# Nanobody mutations at an acetaldehyde dehydrogenase interface

The target, acetaldehyde dehydrogenase from Burkholderiales (possibly a single domain of it): MTSTREAVVATPHALRVIGELQQRHGALMFYQSHGCCDGSTPMCFVQGEMGLNASDVLLGQIGGVPFYASEAQAEYLQATQLVIDVGQGSLGTFSLEDADGLHFKALSRLWPEPEALPEAQPPRG

The starting binder, a 120-residue nanobody: QVKLQQSGGGLVQPGGSLRLSCAASESISSLKKWGWYRQAPGNQRELVATIISADVTQYADSVKGRFTISRDNAKNTVYLQMNNLEPGDTAVYYCNLRVLDMGFNEYEYWGQGTQVTVSS

Predicted structure:
Amino acid sequence: MTSTREAVVATPHALRVIGELQQRHGALMFYQSHGCCDGSTPMCFVQGEMGLNASDVLLGQIGGVPFYASEAQAEYLQATQLVIDVGQGSLGTFSLEDADGLHFKALSRLWPEPEALPEAQPPRG
Amino acid sequence: QVKLQQSGGGLVQPGGSLRLSCAASESISSLKKWGWYRQAPGNQRELVATIISADVTQYADSVKGRFTISRDNAKNTVYLQMNNLEPGDTAVYYCNLRVLDMGFNEYEYWGQGTQVTVSS
Repeated sequence: MTSTREAVVATPHALRVIGELQQRHGALMFYQSHGCCDGSTPMCFVQGEMGLNASDVLLGQIGGVPFYASEAQAEYLQATQLVIDVGQGSLGTFSLEDADGLHFKALSRLWPEPEALPEAQPPRG
Repeated sequence: QVKLQQSGGGLVQPGGSLRLSCAASESISSLKKWGWYRQAPGNQRELVATIISADVTQYADSVKGRFTISRDNAKNTVYLQMNNLEPGDTAVYYCNLRVLDMGFNEYEYWGQGTQVTVSS
């Protein structure tokens, strides 16, 4: 049973890649933009290099890195947990891992019993 | 409207060097990813090199160790230093700028192209 405070978690592979990126780049941030359909790609930036909207929310942390999402995405995730994994292959995005021939990806899974979403926090801006 | 103005290029002997430059017409505060692409006659346009924030670079295998991409944010300019040029490097080289804004809208701009000819 996962804590309600872990709206977002990462696989062991993703945690290793996050650690490598932290060693190379210092403080990082994640952002999951929301589209109309499943398949939005989480992106990893150096902390502060991507601005946040006032309505964006902090979903949690993975590997000690803050993970932000749009307000709409946070609402969609009320009854689910977001799992961050790593895939092989560059997608040509702005994400830091792209240069290593990798890409982060997000999967949603249902919780056994819906719980309150983790504490939403205003983005640091 | 952002415009990219390229300079550099020309005719050079094998083993020679050239430096390409590409300047944006305005300062862009959003996240930027610069790239150099090239297209030889009869071929598809191919990626040569990219540089993004934190100076993370990528290179095509065919140019690694010979080409260096760099940028000067104060001048809104990206460079491609091309060393030890080979006839196979002959192509029109295009500067590319991709921008990601806070709403996650992506914008893409292309330079006009410059000919690089490596002739024995």

## The site

Residues are numbered sequentially along each chain, not by an antibody scheme. All structures and changes in binding are computed, with no laboratory measurement.

The site includes a hydrophobic patch formed by target Tyr31, Met43, Phe45, Met50 and Phe94, bordered by loops and by the acidic Glu49 and Asp98. Binder Leu31, Lys33, Ile52, Arg98, Leu100 and Glu106 all lie against target Phe94, and Lys33 also forms a salt bridge with target Asp98. Each round mutates the current lead, initially the starting binder, and is compared with it.

## CDR3 and the hydrophobic patch

In round 1, the Phe104Gly variant is predicted to perform worse against the target than the current lead. Binder Phe104 rests on target Tyr31, Ser33, Met43, Phe45 and Met50, whereas glycine makes no consistent contact. In this setting, nothing appears to compensate for the lost ring.

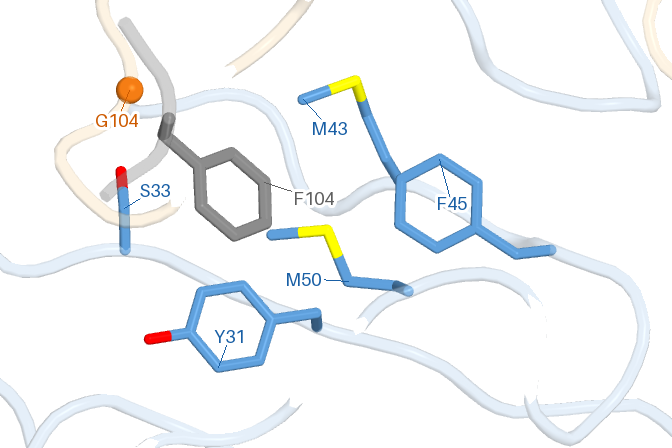
Phe104Gly near target Tyr31, Met43, Phe45 and Met50, with the old side chain gray, the new one orange and target residues blue. Each close-up shows one of several predicted models, with close polar atoms joined by dashes; the text follows the consensus of the predictions, so the two can differ.

Round 2 gives reason to expect that Arg98Leu/Val99Met makes binding much weaker. Binder Arg98 lies against target Phe94 and hydrogen-bonds to the Gly92 backbone, while binder Val99 only grazes Phe94. The variant cannot be placed reliably on the target. Leucine cannot supply that hydrogen bond, a plausible cause, although Met99 may also contribute.

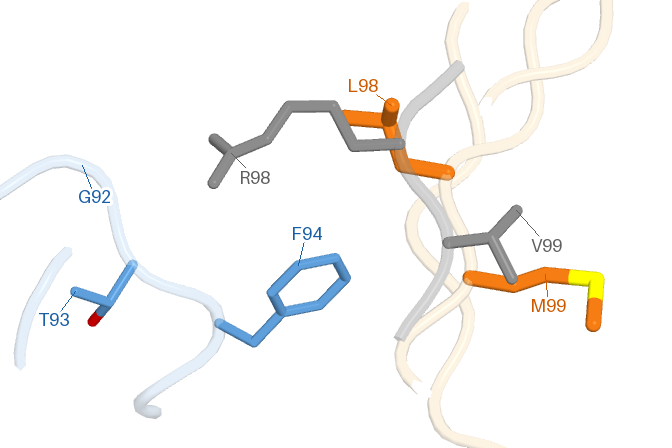
Arg98Leu/Val99Met beside target Gly92, Thr93 and Phe94.

With Leu100Phe/Glu106Asp installed in round 3, the nanobody is predicted to be a far inferior binder. In the lead, Leu100 nestles among target Met43, Phe45, Met50 and Phe94, and Glu106 lies along Phe94. No dependable pose emerges for the variant. A rigid ring may crowd the patch, or the shorter aspartate may fall short of Phe94.

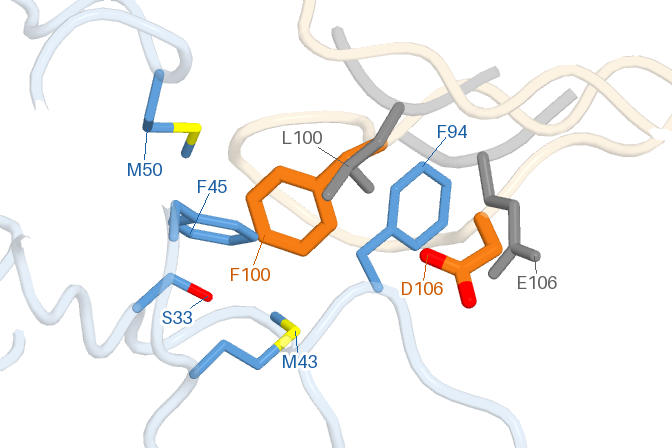
Leu100Phe/Glu106Asp with target Met43, Phe45, Met50 and Phe94.

## CDR1, CDR2 and CDR3 around target Phe45 and Phe94

In round 4, the Leu31Tyr/Met102Pro variant performs better than the current lead in the predictions. Binder Tyr31 in CDR1 keeps leucine's contacts with target Phe45 and Phe94 and extends to Glu49 and Met50. A larger ring with a polar tip plausibly suits this boundary between hydrophobic and acidic surface.

In CDR3, Met102 had packed against target Gly51, Leu52 and Asn53, with a backbone hydrogen bond to Asn53. Proline only brushes that loop, and binder Leu100 loses target Met43. Proline may stiffen CDR3, but neither mutation can be credited alone. Both are carried forward.

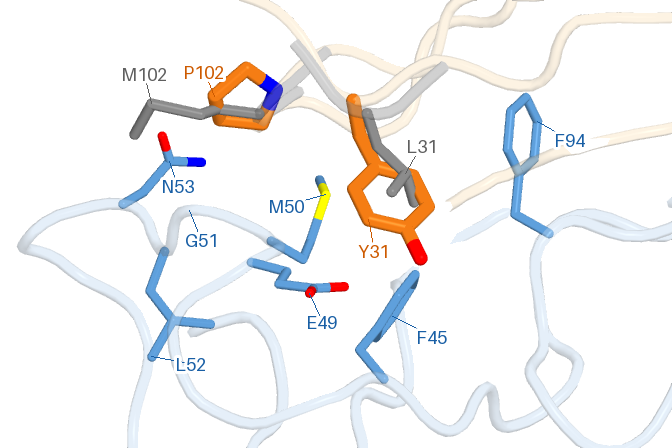
Leu31Tyr/Met102Pro with target Phe45, Phe94 and the loop from Glu49 to Asn53.

In round 5, Tyr31Leu/Ile52Leu/Val99Pro is expected to weaken binding greatly. The variant, whose placement is uncertain, gives up the tyrosine and alters two more binder residues that touch target Phe94, Ile52 in CDR2 and, marginally, Val99. Reduced coverage at position 31 or a proline-distorted CDR3 could be responsible.

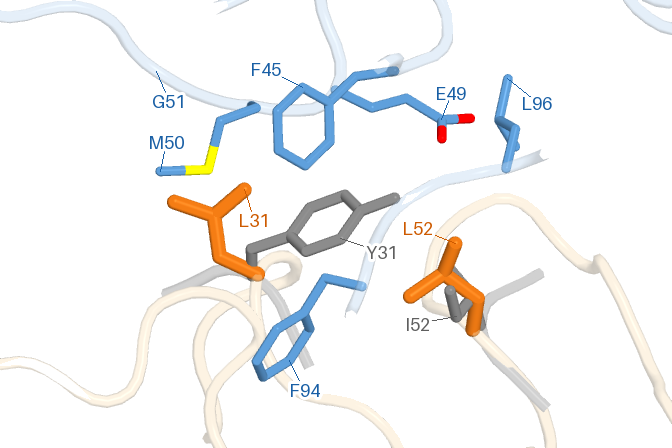
Tyr31Leu and Ile52Leu, laid onto the earlier design's pose, near target Phe45, Glu49, Met50 and Phe94.

Round 6 installs Ile52Ser/Phe104Pro, giving what is modelled as a far poorer binder. In the lead, Ile52 covers target Phe94, and Phe104 covers target Tyr31, Met43, Phe45 and Met50. No reliable complex is obtained. Serine offers Phe94 little nonpolar surface and proline restricts the CDR3 backbone, so either could be at fault.

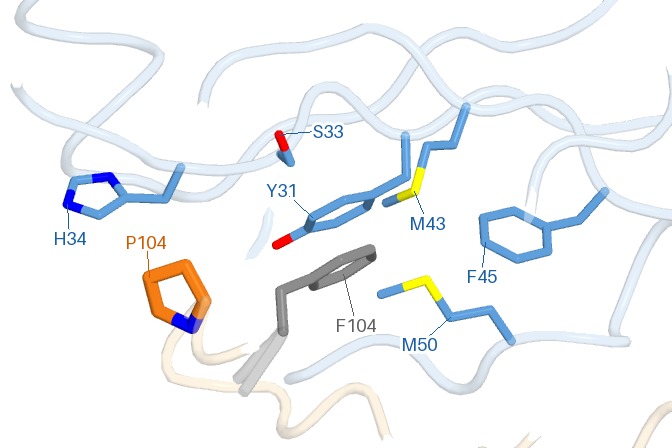
Phe104Pro near target Tyr31, Ser33, Met43, Phe45 and Met50.

In round 7, the Ile52Leu/Thr57Arg/Leu100Ile variant is predicted to outperform the current lead. Binder Leu52 packs against target Phe94 as isoleucine did. Arg57 gives up threonine's faint contact with target Ala99, and Ile100 keeps target Met50 and Phe94 but loses Phe45. Binder Pro102 now settles against target Gly51.

These small shifts do not clearly explain the gain, and all three mutations are retained. Leu52 is evidently tolerated here, which points toward the other two mutations in round 5.

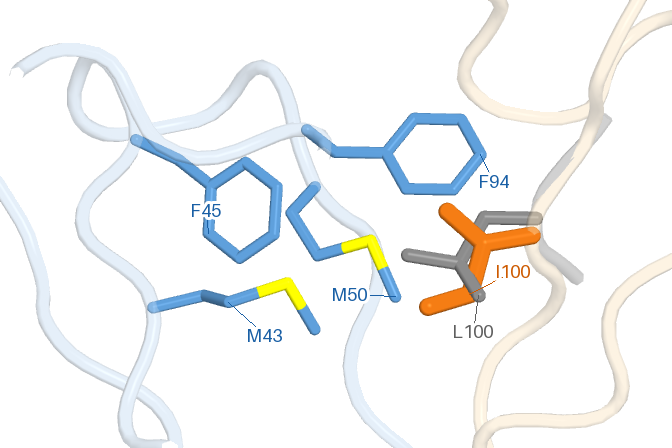
Leu100Ile among target Met43, Phe45, Met50 and Phe94.

Round 8 suggests that Lys32Arg, in CDR1, makes predicted binding weaker. Both side chains are positive and both only skim target Phe94, so the contacts do not account for the decline.

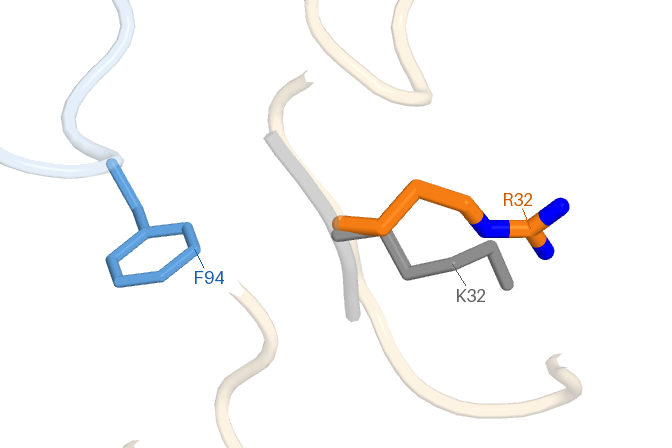
Lys32Arg next to target Phe94.

## The CDR3 tip and the region around target Asp98

With Phe104Gly installed in round 9, the nanobody is expected to be a superior binder. The ring's packing against target Tyr31, Ser33, Met43 and Met50 gives way to glancing contacts with Tyr31, Ser33, His34 and Met50. However, the backbone of binder Gly103 gains a hydrogen bond to target Tyr31, and binder Lys33 gains one to the target Gly92 backbone.

The same mutation was unfavorable in round 1. With the intervening mutations in place, glycine may let the loop adopt a shape that trades side-chain packing for hydrogen bonds. This variant becomes the current lead.

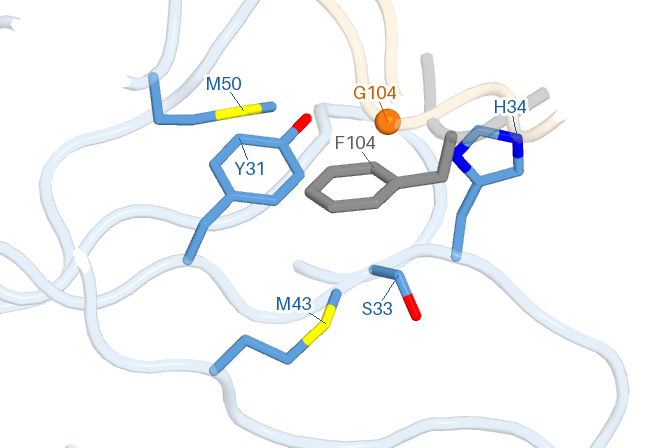
Phe104Gly near target Tyr31, Ser33, His34, Met43 and Met50.

In round 10, the Lys33Glu/Leu52Ile variant fares far worse than the current lead by prediction. Binder Lys33 packs against target Phe94, hydrogen-bonds to the Gly92 and Thr93 backbone, and pairs with Asp98, while binder Leu52 also rests on Phe94. The variant has no well-defined pose. Glutamate cannot donate those bonds and should repel Asp98, making it the likelier cause, since earlier leads accommodated Ile52.

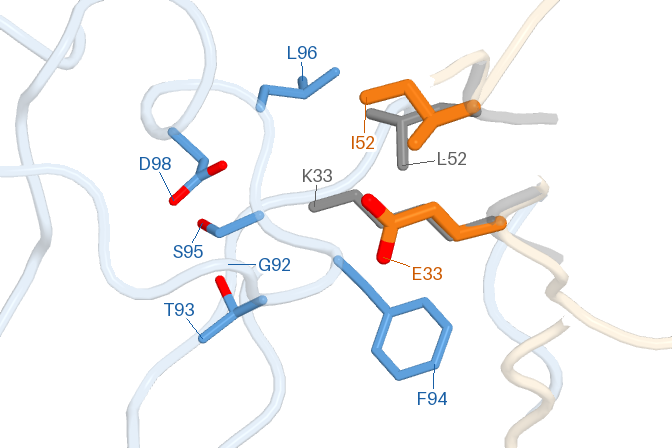
Lys33Glu/Leu52Ile, laid onto the earlier design's pose, with target Gly92, Thr93, Phe94 and Asp98.

For round 11, there is reason to expect that Leu52Lys/Gly104Ala leaves binding much weaker. Binder Lys52 still lies on target Phe94 and adds a hydrogen bond to the Ser95 backbone. Ala104 packs against target Ser33, which glycine only grazed, and binder Ile100 reaches target Met43.

Against these additions, binder Lys33 loses its salt bridge to target Asp98, Gln58 loses its hydrogen bond to the Asp98 backbone, and Gly103 loses its bond to target Tyr31. A second positive charge may disturb the Asp98 region, and alanine may reshape the tip. The new contacts apparently count for less than those displaced.

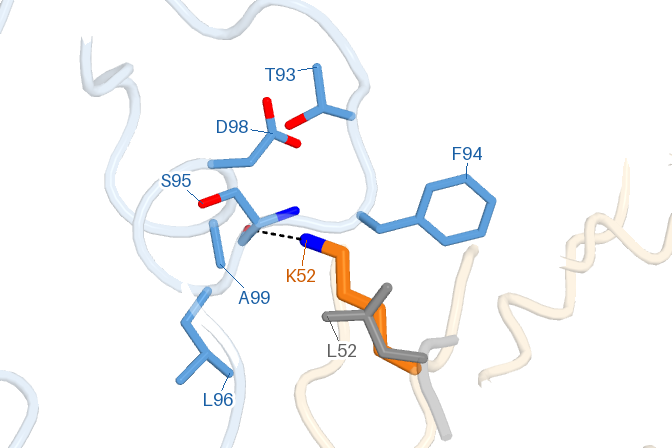
Leu52Lys near target Phe94, Ser95, Leu96 and Asp98.

Carrying Ala54Pro/Val99Ala/Gly103His in round 12, the nanobody is predicted to be a much inferior binder. Binder Ala54 in CDR2 lightly touches target Val46, Glu49 and Leu96, Val99 grazes Phe94, and Gly103 bonds to target Tyr31 through its backbone. The variant's position is unresolved. Histidine may disfavor a turn available to glycine, though the other mutations could also alter loop shape.

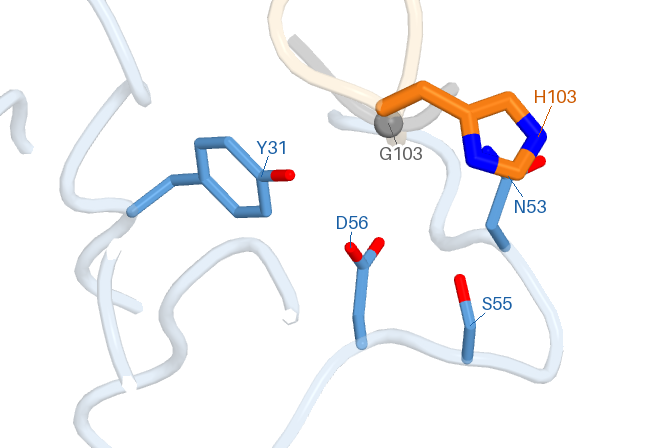
Gly103His, laid onto the earlier design's pose, near target Tyr31, Asn53, Ser55 and Asp56.

## Binder position 31 and the contacts with target Phe94

In round 13, the Tyr31Leu/Leu52Ile/Ile100Val variant is computed to perform far below the current lead. In that lead, binder Tyr31 spans target Phe45, Glu49 and Phe94, Leu52 meets Phe94, and Ile100 contacts Phe45, Met50 and Phe94. No convincing pose is found. Shrinking two side chains together may leave the patch underfilled.

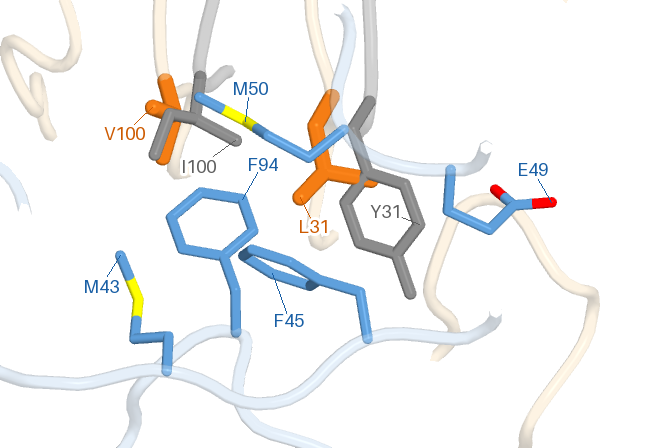
Tyr31Leu and Ile100Val with target Phe45, Glu49, Met50 and Phe94.

In round 14, Tyr31Met/Glu106Arg is expected to make binding far weaker. Both original binder residues lie against target Phe94, and the variant cannot be positioned with confidence. Methionine lacks tyrosine's flat face, while arginine reverses a charge near a contact already shared by binder Lys33 and Arg98. Either change could matter.

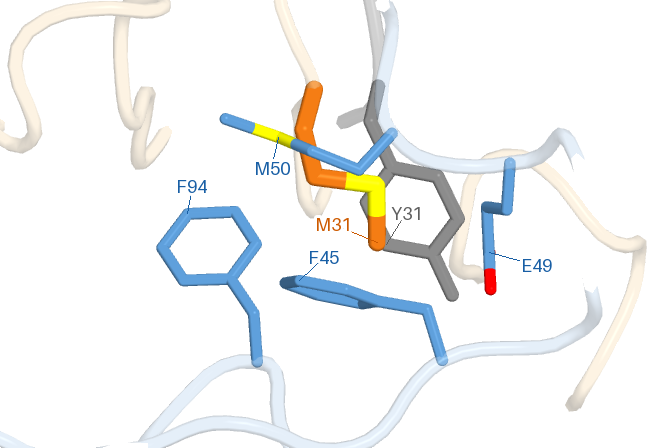
Tyr31Met near target Phe45, Glu49, Met50 and Phe94.

With Tyr31Gln/Ile100Val installed in round 15, the predicted result is a markedly poorer binder. Both mutations reduce the nonpolar surface that the binder presents to target Phe45 and Phe94, which may be why no credible pose emerges. Their individual effects remain unknown.

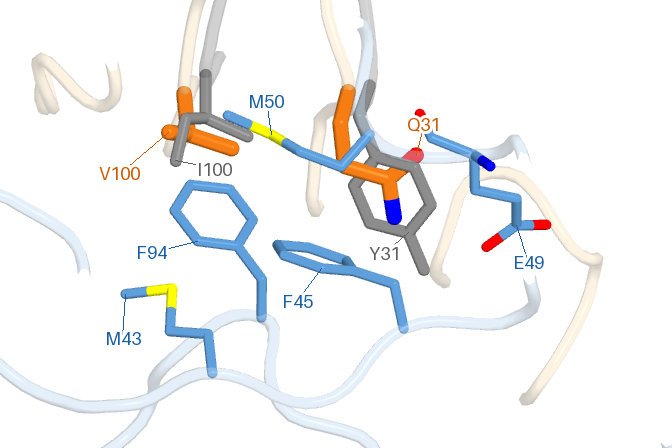
Tyr31Gln/Ile100Val with target Phe45, Glu49, Met50 and Phe94.

## The resulting complex

The best design overall is the round 9 lead: QVKLQQSGGGLVQPGGSLRLSCAASESISSYKKWGWYRQAPGNQRELVATILSADVRQYADSVKGRFTISRDNAKNTVYLQMNNLEPGDTAVYYCNLRVIDPGGNEYEYWGQGTQVTVSS

It carries Leu31Tyr/Ile52Leu/Thr57Arg/Leu100Ile/Met102Pro/Phe104Gly. Its interface is modelled with confidence, and it is predicted to bind far better than the starting nanobody.

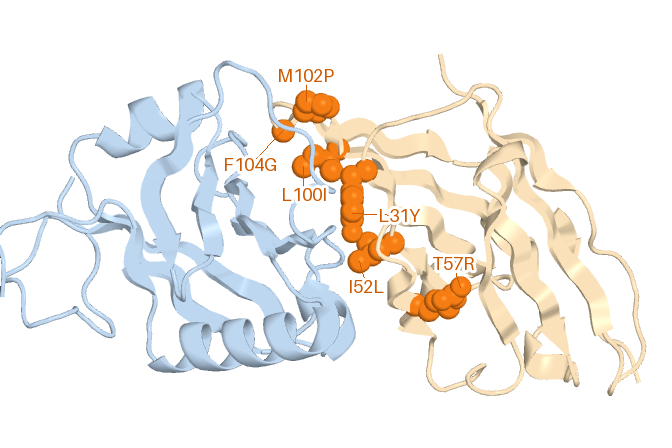
The whole final complex, with the target pale blue, the binder pale orange and side chains that differ from the start as orange spheres.

## What this target wants from a binder

The predictions favor close coverage of target Phe94 and the neighboring Phe45 and Met50, using tyrosine at binder position 31 and medium aliphatic side chains at 52 and 100, best as Leu52 and Ile100. They also favor keeping binder Lys33, Gln58 and Arg98, which engage target Asp98 and the backbone at Gly92 and Thr93, along with Glu106 against Phe94.

At the CDR3 tip, the preferred arrangement is binder Pro102 against the target loop from Gly51 to Asn53, followed by Gly103 and Gly104. The benefit of Gly104 depends on the other mutations, since the starting binder does better with phenylalanine.

The predictions disfavor Lys32Arg and variants that reverse the charge at binder position 33 or 106, remove Arg98, replace Tyr31, put a polar residue at 52, or put phenylalanine or valine at 100. Apart from Lys32Arg, these changes come only in combinations, so each is a caution and not an isolated effect.